# Side-chain substitutions in a minibinder against a Spirosoma histidine kinase

Target sequence, a histidine kinase from Spirosoma or possibly one domain of it: MKSFHDQVRIKENFKRAKVLVIEDNDDHWLFIKRAMQQCLSEITPIRAVCPQEALTFLHEWQHQEWEIPKVIIQDLYLPNRTAGWQLLRQIKQMPIPFCQVPVIMLSSSNDSNDIMEAYAFGASSYLVKPITFDGWLTYFLELRTYWWETVSLPPLHYVL

Starting sequence of the 91-residue minibinder: MKKELYERLVELFGKLSEEYRELIEEVFRELEEAEREGKANEFAYKQSLRVIELLKKGEKFKAAIISAIIYALFPVMPIHLLKMLREYRKQ

Structure prediction before any mutation:
């Protein structure tokens, strides 16, 4: 169990944080929303259903610095790969600080070429979409754990 | 902060062997180059792949050094690395 000081620091890192979720599938959105509400209750998820809506939100927030999202979760297929890659490039071409917002790519693909390409375009992580709700819960619990630890070693039992 | 992490890694691992100190210095130097080229996230992913290869070779301390750098300096990347580590350990 983390110390009281670590728990306070964790809460301050995500206090009133926004997360932009770019997902056109209503069922996937419901799973993401429910999982985030259970695992990341401090976070306000905001949905964009298409690239144009996402860019509209980001451009509007550009003039209101308190509105900058902590992370963007973006589907690769919006509705196709070309649109998804184009959106990622457009986000990473925005002025500082928006180009620095971490982007987590979502995809049904586990193809290593898609994964490498996402990172080459500037994604911070890549998630193969879980099939079950428990898979989404696991992911967001891990996001909470590893996002909020700023200066600490990873769980060494996985490597030692 | 990079300086603080560097100093902690040297303290934890660099005193054990010059090869660990050299690895720490190499990875930080290459990270700085990748940052200047706008390729830091790609570099971090390639280093994540390197962690798995080092574990396959039994190089646990080198894997731990690189894992610590990824974990501390890259938002969200540790989640992908953790999944890769879990898959490796299931074998």
């Amino acid at each position: 169990m983390k110390s009281f000081h670590d728990q306070v620091r964790i809460k301050e890192n995500f206090k009133r944080a926004k997360v932009l979720v770019i997902e056109d599938n209503d069922d996937h959105w419901l799973f993401i929303k429910r999982a985030m509400q259970q695992c990341l209750s401090e976070i306000t998820p905001i949905r964009a259903v298409c690239p144009q809506e996402a860019l509209t939100f980001l451009h509007e927030w550009q003039h209101q610095e308190w509105e900058i999202p902590k992370v963007i979760i973006q589907d690769l297929y919006l509705p196709n790969r070309t649109a998804g890659w184009q959106l990622l490039r457009q986000i990473k071409q925005m002025p500082i600080p928006f180009c620095q917002v971490p982007v987590i790519m979502l995809s049904s693909s586990n193809d290593s070429n898609d994964i490498m390409e996402a990172y080459a375009f500037g994604a911070s992580s890549y998630l193969v979409k879980p099939i079950t709700f428990d898979g989404w819960l696991t992911y967001f619990l891990e996001l909470r754990t590893y996002w909020w630890e700023t200066v600490s070693l990873p769980p060494l039992h996985y490597v030692l | 902060m990079k300086k603080e992490l560097y100093e902690r890694l040297v303290e934890l691992f660099g005193k054990l062997s010059e090869e660990y100190r050299e690895l720490i210095e190499e990875v930080f130097r290459e990270l700085e180059e990748a940052e200047r080229e706008g390729k830091a996230n790609e570099f971090a992913y390639k280093q994540s792949l390197r962690v798995i290869e080092l574990l396959k070779k039994g190089e646990k301390f080198k894997a731990a050094i690189i894992s610590a750098i990824i974990y501390a300096l890259f938002p969200v990347m540790p989640i992908h690395l953790l999944k890769m580590l879990r898959e490796y350990r299931k074998q």

The site on the target comprised a helical patch formed by Ile115, Met116, Tyr119 and Ala120, the adjoining loop and strand around Ser124, a second helical surface from Tyr139 to Trp147, and the C-terminal tail from Leu153 to Leu160. In the starting design, binder helix 3 covered the first patch, helix 5 reached across the strand and both helical surfaces, and helix 4 lay against the tail. All target residues discussed here are numbered above 100, and lower numbers belong to the binder.

Every structure was predicted and every effect was calculated from the modelled interface, so none was measured. Each candidate was built from and compared with the best design so far, called the reference.

## His80Phe

Replacing binder His80 with phenylalanine reduced predicted binding. In the starting design this helix 5 histidine rested against target Tyr119 and formed a hydrogen bond with it. Phenylalanine retains a flat ring but lacks the nitrogens needed for that bond, which may account for the loss. The candidate could not be placed reliably on the target, so its contacts were unknown.

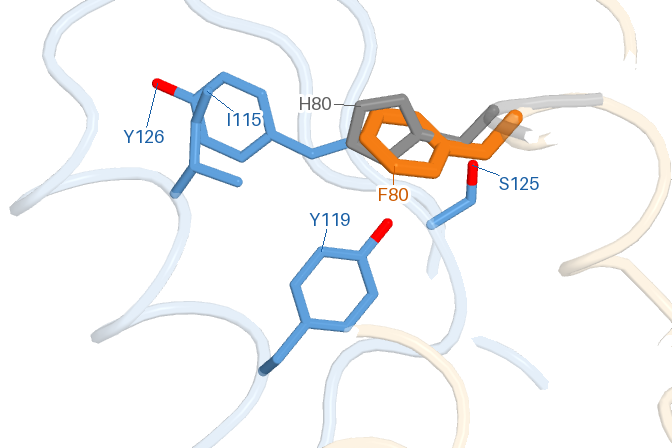
His80Phe is shown with the old side chain in gray, the new one in orange, and target Ile115, Tyr119, Ser125 and Tyr126 in blue. Here and below, any dashes link polar atoms that lie close in one sampled model; the description keeps to bonds found in a majority of the models.

## His80Val

The His80Val candidate ranked lower than the starting design. Valine is short, branched and nonpolar, and offers target Tyr119 neither a ring nor a hydrogen-bonding group. The model again gave no dependable binding arrangement, leaving the importance of the polar contact an inference. The starting design remained the reference.

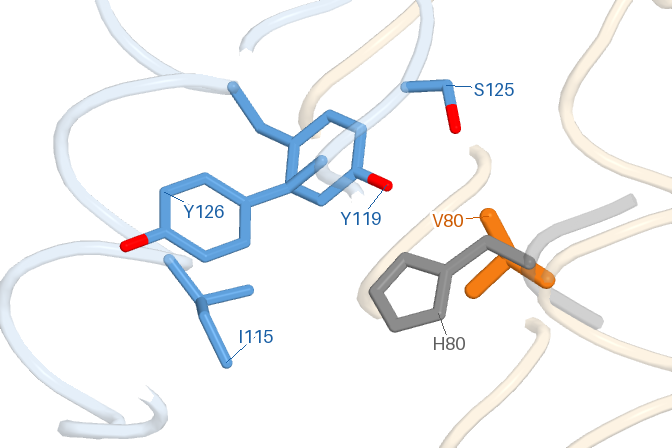
His80Val is shown with target Ile115, Tyr119, Ser125 and Tyr126.

## Tyr71Arg and Val76Leu

Together, Tyr71Arg and Val76Leu improved predicted binding. On binder helix 4, Tyr71 had lain against target Tyr146 and Pro154, whereas arginine formed a salt bridge with Glu149. On helix 5, Val76 had contacted target Ile104, Ser124, Ser125, Leu143 and Trp147. The longer leucine met Pro102, Ile104 and Ser124 and made a backbone hydrogen bond to Ser125.

The binder also shifted on the target, and its Leu55, Phe61 and Pro75 lost contact with Val159, Leu160 and Pro102, respectively. The charge pair, the leucine fit or the shift could each have contributed. Both substitutions were carried forward.

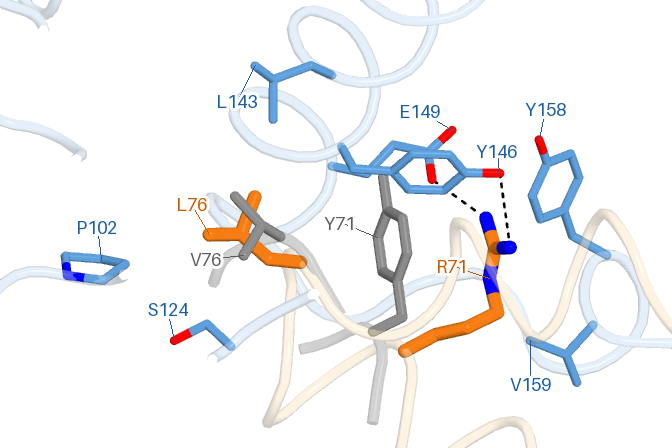
Tyr71Arg and Val76Leu are shown among target residues including Pro102, Ser124, Tyr146 and Glu149.

## Glu42Leu

Glu42Leu was favored by the calculation. The glutamate on binder helix 3 had contacted only target Ala120, while leucine reached Met116 and Tyr119 as well. These residues form a largely nonpolar face, which probably suited a hydrocarbon side chain better than a carboxylate that is costly to remove from water. This candidate became the reference.

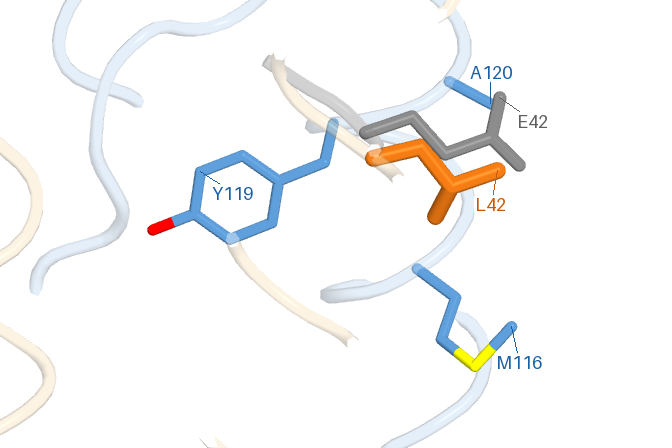
Glu42Leu is shown beside target Met116, Tyr119 and Ala120.

## Ser67Ala

Predicted binding was essentially unchanged by Ser67Ala. The serine on binder helix 4 had sat against target Tyr158 and Val159, whereas alanine only grazed Tyr158, and binder Met1 lost its contact with target Leu153. The hydroxyl and these tail contacts apparently contributed little in this setting. Serine was retained.

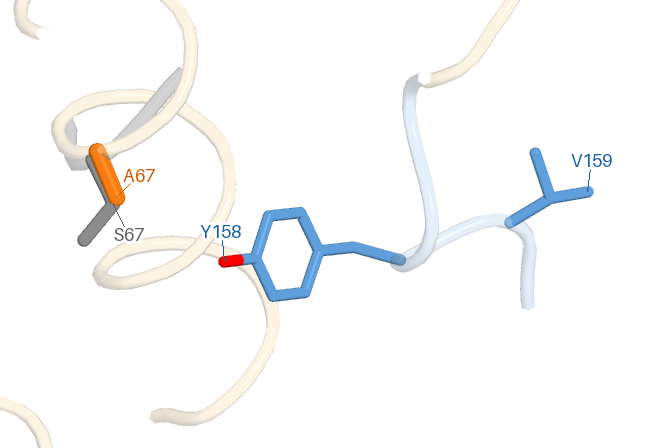
Ser67Ala is shown with target Tyr158 and Val159.

## Tyr45Asn and Met77Tyr

With Tyr45Asn and Met77Tyr, predicted binding was far weaker. In the reference, Tyr45 on binder helix 3 covered target Ile115, Met116 and Tyr119, and Met77 on helix 5 also met Tyr119. No trustworthy complex was obtained for the candidate. A small polar asparagine would be expected to cover the patch poorly, and a rigid tyrosine at 77 might crowd it, but the two effects could not be separated. Neither substitution was kept.

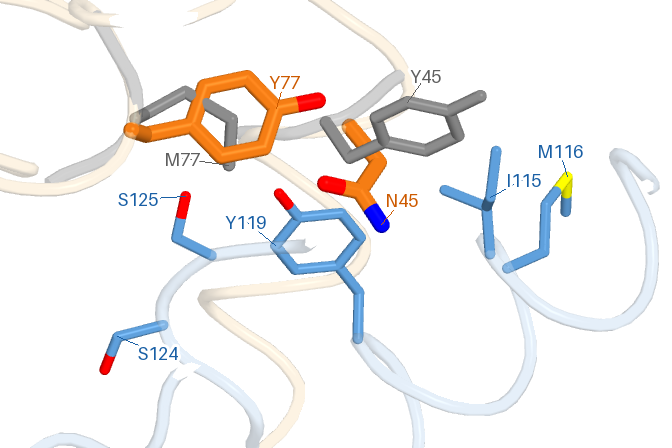
Tyr45Asn and Met77Tyr are overlaid on the earlier design's pose, with target Ile115, Met116, Tyr119, Ser124 and Ser125.

## Met77Phe

On its own, Met77Phe reduced predicted binding. Phenylalanine contacted target Tyr119 just as methionine had, but nearby binder Ile79 lost its contact with target Tyr146. A rigid ring may have fitted less easily than the flexible methionine chain and disturbed the seating of helix 5. The reference kept Met77.

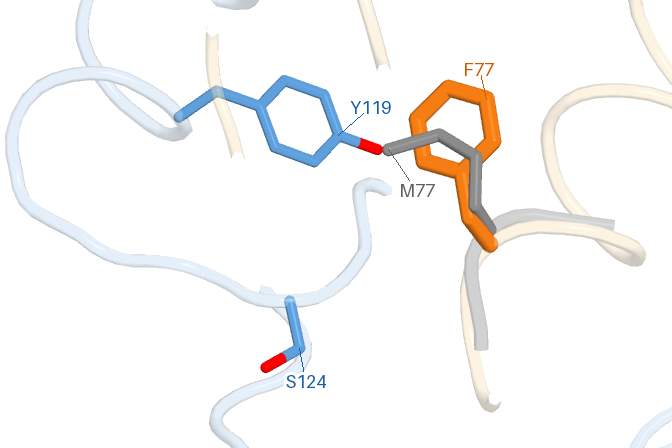
Met77Phe is shown next to target Tyr119 and Ser124.

## Ala72Trp and Met77Leu

The candidate carrying Ala72Trp and Met77Leu ranked about level with the reference. Ala72 on binder helix 4 had only brushed target Leu153 and Pro154, while tryptophan lay against both and against Ser152. Leucine at 77 preserved the contact with target Tyr119, although binder Ile79 again parted from Tyr146. The added tail contact thus brought no net benefit, either because both substitutions were neutral or because they offset each other. Neither was adopted.

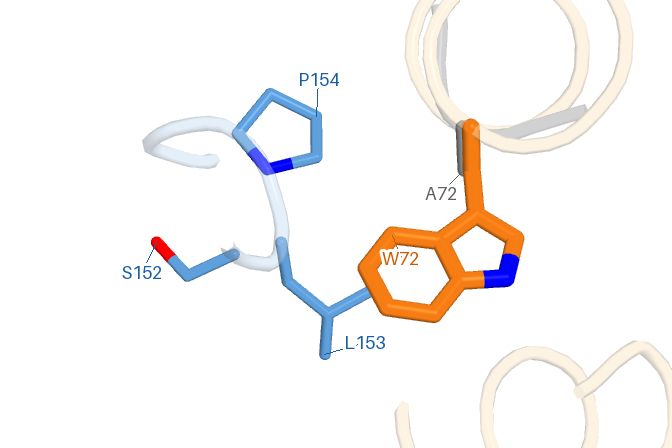
Ala72Trp is shown with target Ser152, Leu153 and Pro154.

## Arg8Lys and Tyr45Ala

Arg8Lys combined with Tyr45Ala was strongly disfavored by the calculation. Arg8 on binder helix 1 had rested on target Leu153, which lysine scarcely reached. Alanine at 45 still met target Met116 and Tyr119 but no longer Ile115. Binder His80 also lost its hydrogen bond to Tyr119, and Ile79 its contact with Tyr146. Removal of the large ring plausibly loosened this part of the interface, though a contribution from Lys8 could not be excluded. The reference stood.

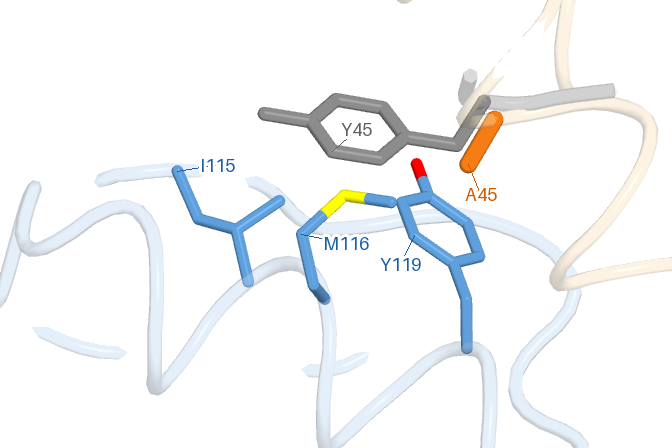
Tyr45Ala is shown facing target Ile115, Met116 and Tyr119.

## Tyr45Ala and Ser67Tyr

Pairing Tyr45Ala with Ser67Tyr greatly reduced predicted binding. Ala45 again failed to reach target Ile115, binder Leu42 lost contact with Met116, and His80 no longer lay closely against Tyr119. Tyrosine at 67 met target Pro154 and Val159, where serine had met Tyr158 and Val159. Binder Leu55, Lys60 and Phe61 gained contacts at the end of the tail, while Met1 left Leu153.

The gains along the tail evidently did not offset the losses, and the candidate was set aside. Tyr45Ala, shared with the preceding candidate, was the likeliest common cause.

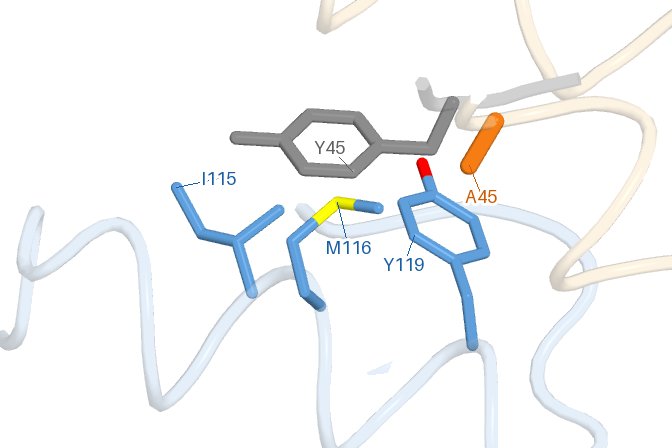
Tyr45Ala, from the pairing with Ser67Tyr, is shown with target Ile115, Met116 and Tyr119.

## Ala72Glu and Leu76Val

Predicted binding was weaker with Ala72Glu and Leu76Val. Glutamate at 72 made no persistent contact, where alanine had lightly touched target Leu153 and Pro154. In this reference, binder Leu76 contacted target Pro102, Ile104, Ser124 and Trp147. Valine met Ser124, Ser125 and Trp147, giving up Pro102, Ile104 and the backbone hydrogen bond to Ser125. Binder Met1 and Pro75 also separated from Leu153 and Trp147, respectively.

The result was consistent with a preference for leucine at 76, but a charge near the nonpolar tail could also have been costly. Ala72 and Leu76 stayed.

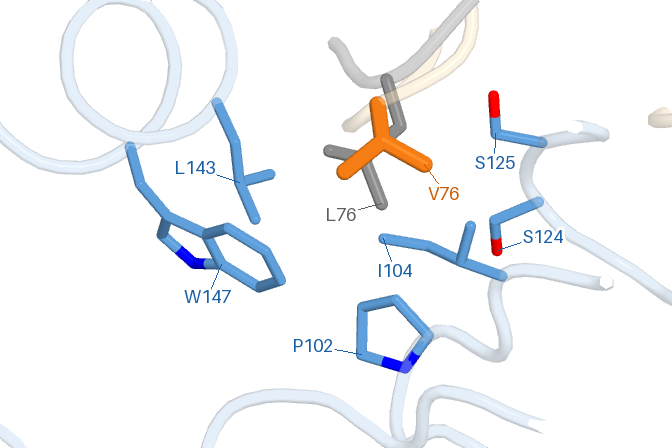
Leu76Val is shown among target Pro102, Ile104, Ser124, Ser125, Leu143 and Trp147.

## Phe13Ile and Tyr45Ile

The Phe13Ile and Tyr45Ile candidate ranked far lower than the reference. Phe13 on binder helix 1 had made only marginal contact with target Leu156, whereas Tyr45 spanned Ile115, Met116 and Tyr119. The candidate's placement was too uncertain for new contacts to be assigned. Nonpolar character alone may be insufficient at 45 without the breadth of a ring, although replacing Phe13 might also have affected the binder's own fold. Both aromatic residues were retained.

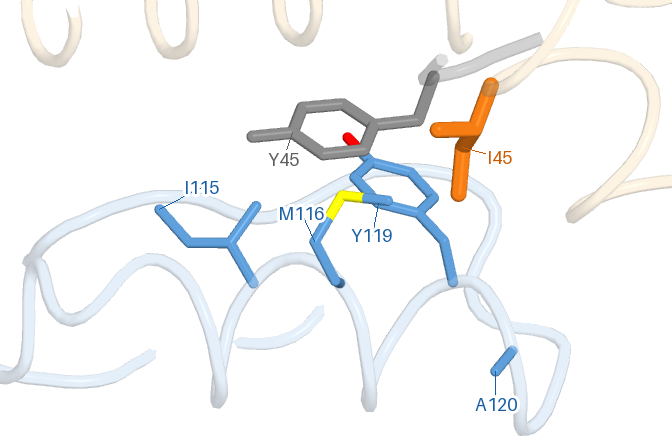
Tyr45Ile is shown with target Ile115, Met116, Tyr119 and Ala120.

## Glu4Arg

Glu4Arg left predicted binding about the same. The glutamate on binder helix 1 had leaned on target Leu153, while arginine found no stable partner, and binder Met1 lost Leu153 too. Tolerance of both a charge reversal and these losses suggested that this end of the helix was peripheral. The substitution was not carried forward.

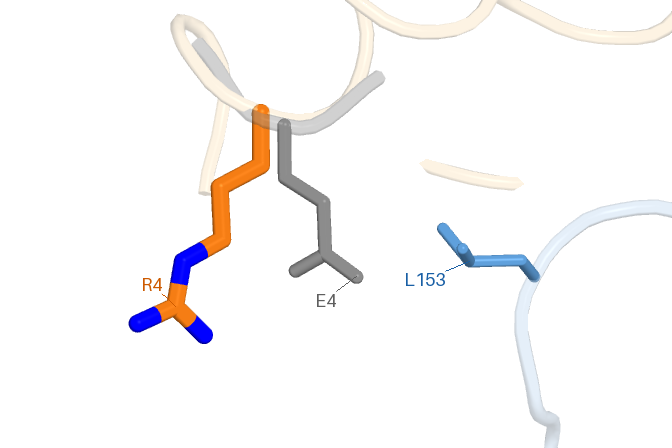
Glu4Arg is shown near target Leu153.

## Lys83Gln

Predicted binding was stronger with Lys83Gln. The lysine on binder helix 5 had made only glancing contact with target Val128, whereas glutamine formed a hydrogen bond to the backbone of that strand residue. Binder His80 gained contact with target Tyr126, and Pro75 lost contact with Trp147. A neutral amide can pair with exposed backbone groups without burying a charge, which offered a plausible explanation. This candidate became the reference.

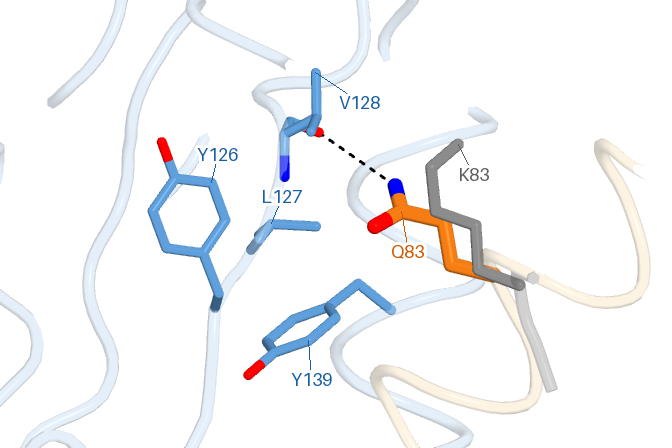
Lys83Gln is shown alongside target Tyr126, Leu127, Val128 and Tyr139.

## Ala68Asn and Pro78Tyr

The candidate with Ala68Asn and Pro78Tyr ranked higher than the reference. Ala68 on binder helix 4 had hardly reached target Leu156, while asparagine lay against it and hydrogen-bonded to the backbone of His157. Pro78 on helix 5 had no consistent target contact in the reference, and tyrosine there engaged Tyr146. Binder Glu4, Leu5 and Arg8 gained contact with target Leu153, while His80 lost Tyr126.

The amide may have helped to anchor the tail, and the ring may have supplied useful aromatic contact, but neither was tested alone. Both entered the reference.

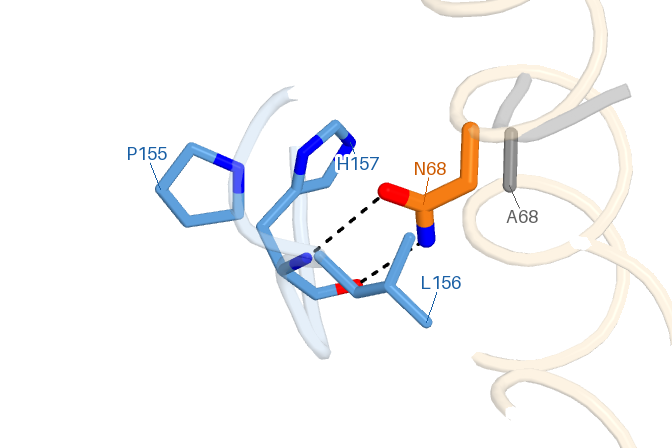
Ala68Asn is shown with target Pro155, Leu156 and His157.

## Phe13Tyr

Phe13Tyr was neither favored nor disfavored by the calculation. In the current reference, binder Phe13 sat against target Tyr158. Tyrosine preserved that contact and added hydrogen bonds to the backbone of His157 and Tyr158. These may merely have replaced bonds that the same groups could make with water. Phenylalanine was kept.

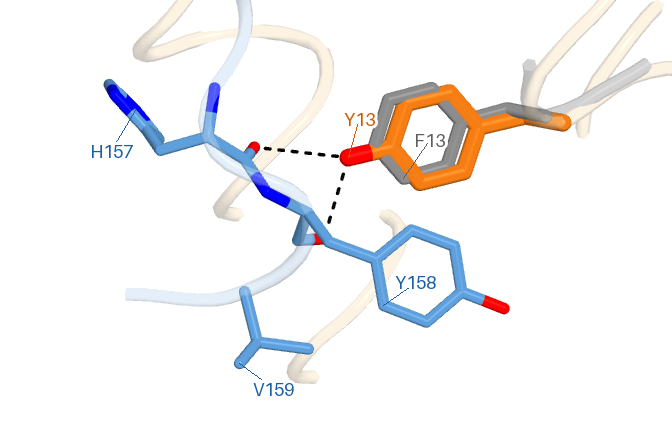
Phe13Tyr is shown beside target His157, Tyr158 and Val159.

## Leu12Phe

With Leu12Phe, predicted binding was effectively unchanged. The leucine on binder helix 1 had contacted target Leu156 and Tyr158. Phenylalanine kept only Tyr158, while binder Ser67 gained contact with His157. The tail appeared to accommodate either nonpolar side chain by trading contacts, and the reference retained Leu12.

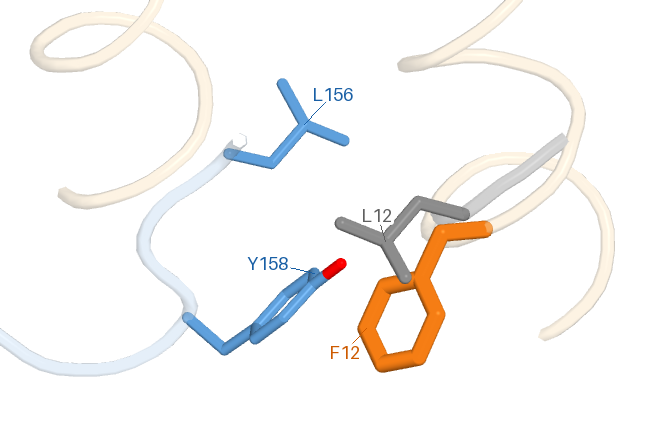
Leu12Phe is shown with target Leu156 and Tyr158.

## His80Met

His80Met weakened predicted binding. Methionine contacted target Ile115 and Tyr126 in addition to Tyr119, but lacked the histidine's hydrogen bond to Tyr119. Binder Pro75 and Ile79 gained contact with target Tyr146, and Ala72 lost Pro154. Since methionine, phenylalanine and valine all ranked lower, the hydrogen bond probably mattered more here than broader nonpolar contact. His80 was retained.

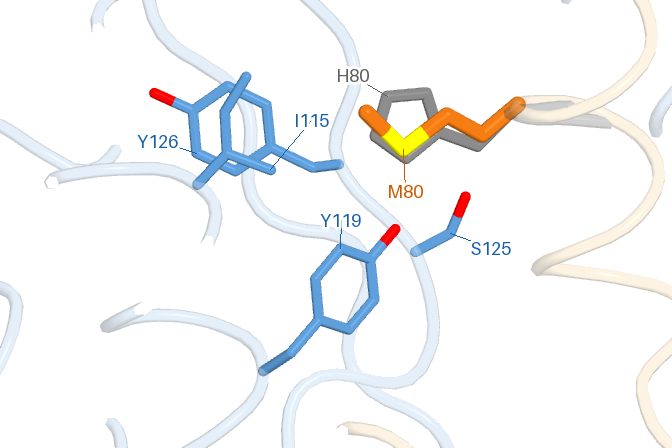
His80Met is shown with target Ile115, Tyr119, Ser125 and Tyr126.

## The resulting design

The best design overall was the reference established with Ala68Asn and Pro78Tyr: MKKELYERLVELFGKLSEEYRELIEEVFRELEEAEREGKANLFAYKQSLRVIELLKKGEKFKAAIISNIIRALFPLMYIHLLQMLREYRKQ

It carried Glu42Leu, Ala68Asn, Tyr71Arg, Val76Leu, Pro78Tyr and Lys83Gln, ranked far higher than the starting design, and had a confidently predicted interface. Some earlier interactions did not persist in this model. Binder Arg71 lay against target Pro154 without the Glu149 salt bridge, and the hydrogen bond from Gln83 to Val128 was no longer evident.

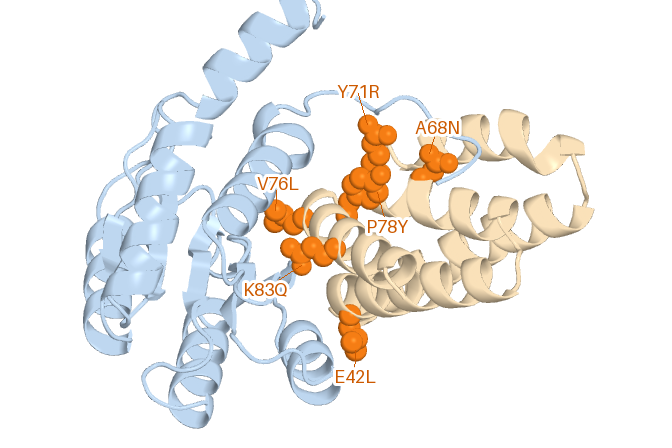
The whole final complex is shown with the target in pale blue, the binder in pale orange, and side chains that differ from the start as orange spheres.

## What the predictions favored at this site

The predictions favored broad nonpolar coverage of the target helix from Ile115 to Ala120, supplied by binder Leu42 and Tyr45, together with a hydrogen bond from His80 to Tyr119. Every candidate lacking Tyr45 ranked far lower, although each carried a second substitution. Flexible methionine was preferred to phenylalanine at 77. The higher-ranking designs also placed leucine at 76 near target Pro102 and Trp147, tyrosine at 78 against Tyr146, arginine at 71, and neutral amides at 68 and 83 that could reach the target backbone. Of these last five, only Gln83 was assessed alone. Binder Asn41, Ile79, Leu82 and Arg86 contacted the target in both the starting and final models but were never varied.

The calculation disfavored a carboxylate at 42, nonpolar replacements for His80, and candidates with a smaller side chain at 45 or an aromatic ring at 77. Contacts with the target's tail often came and went without changing the ranking, so added contact there was a poor guide. Overall, the predictions favored a binder that kept close nonpolar contact and the histidine hydrogen bond around target Tyr119, and made further contacts without disturbing them.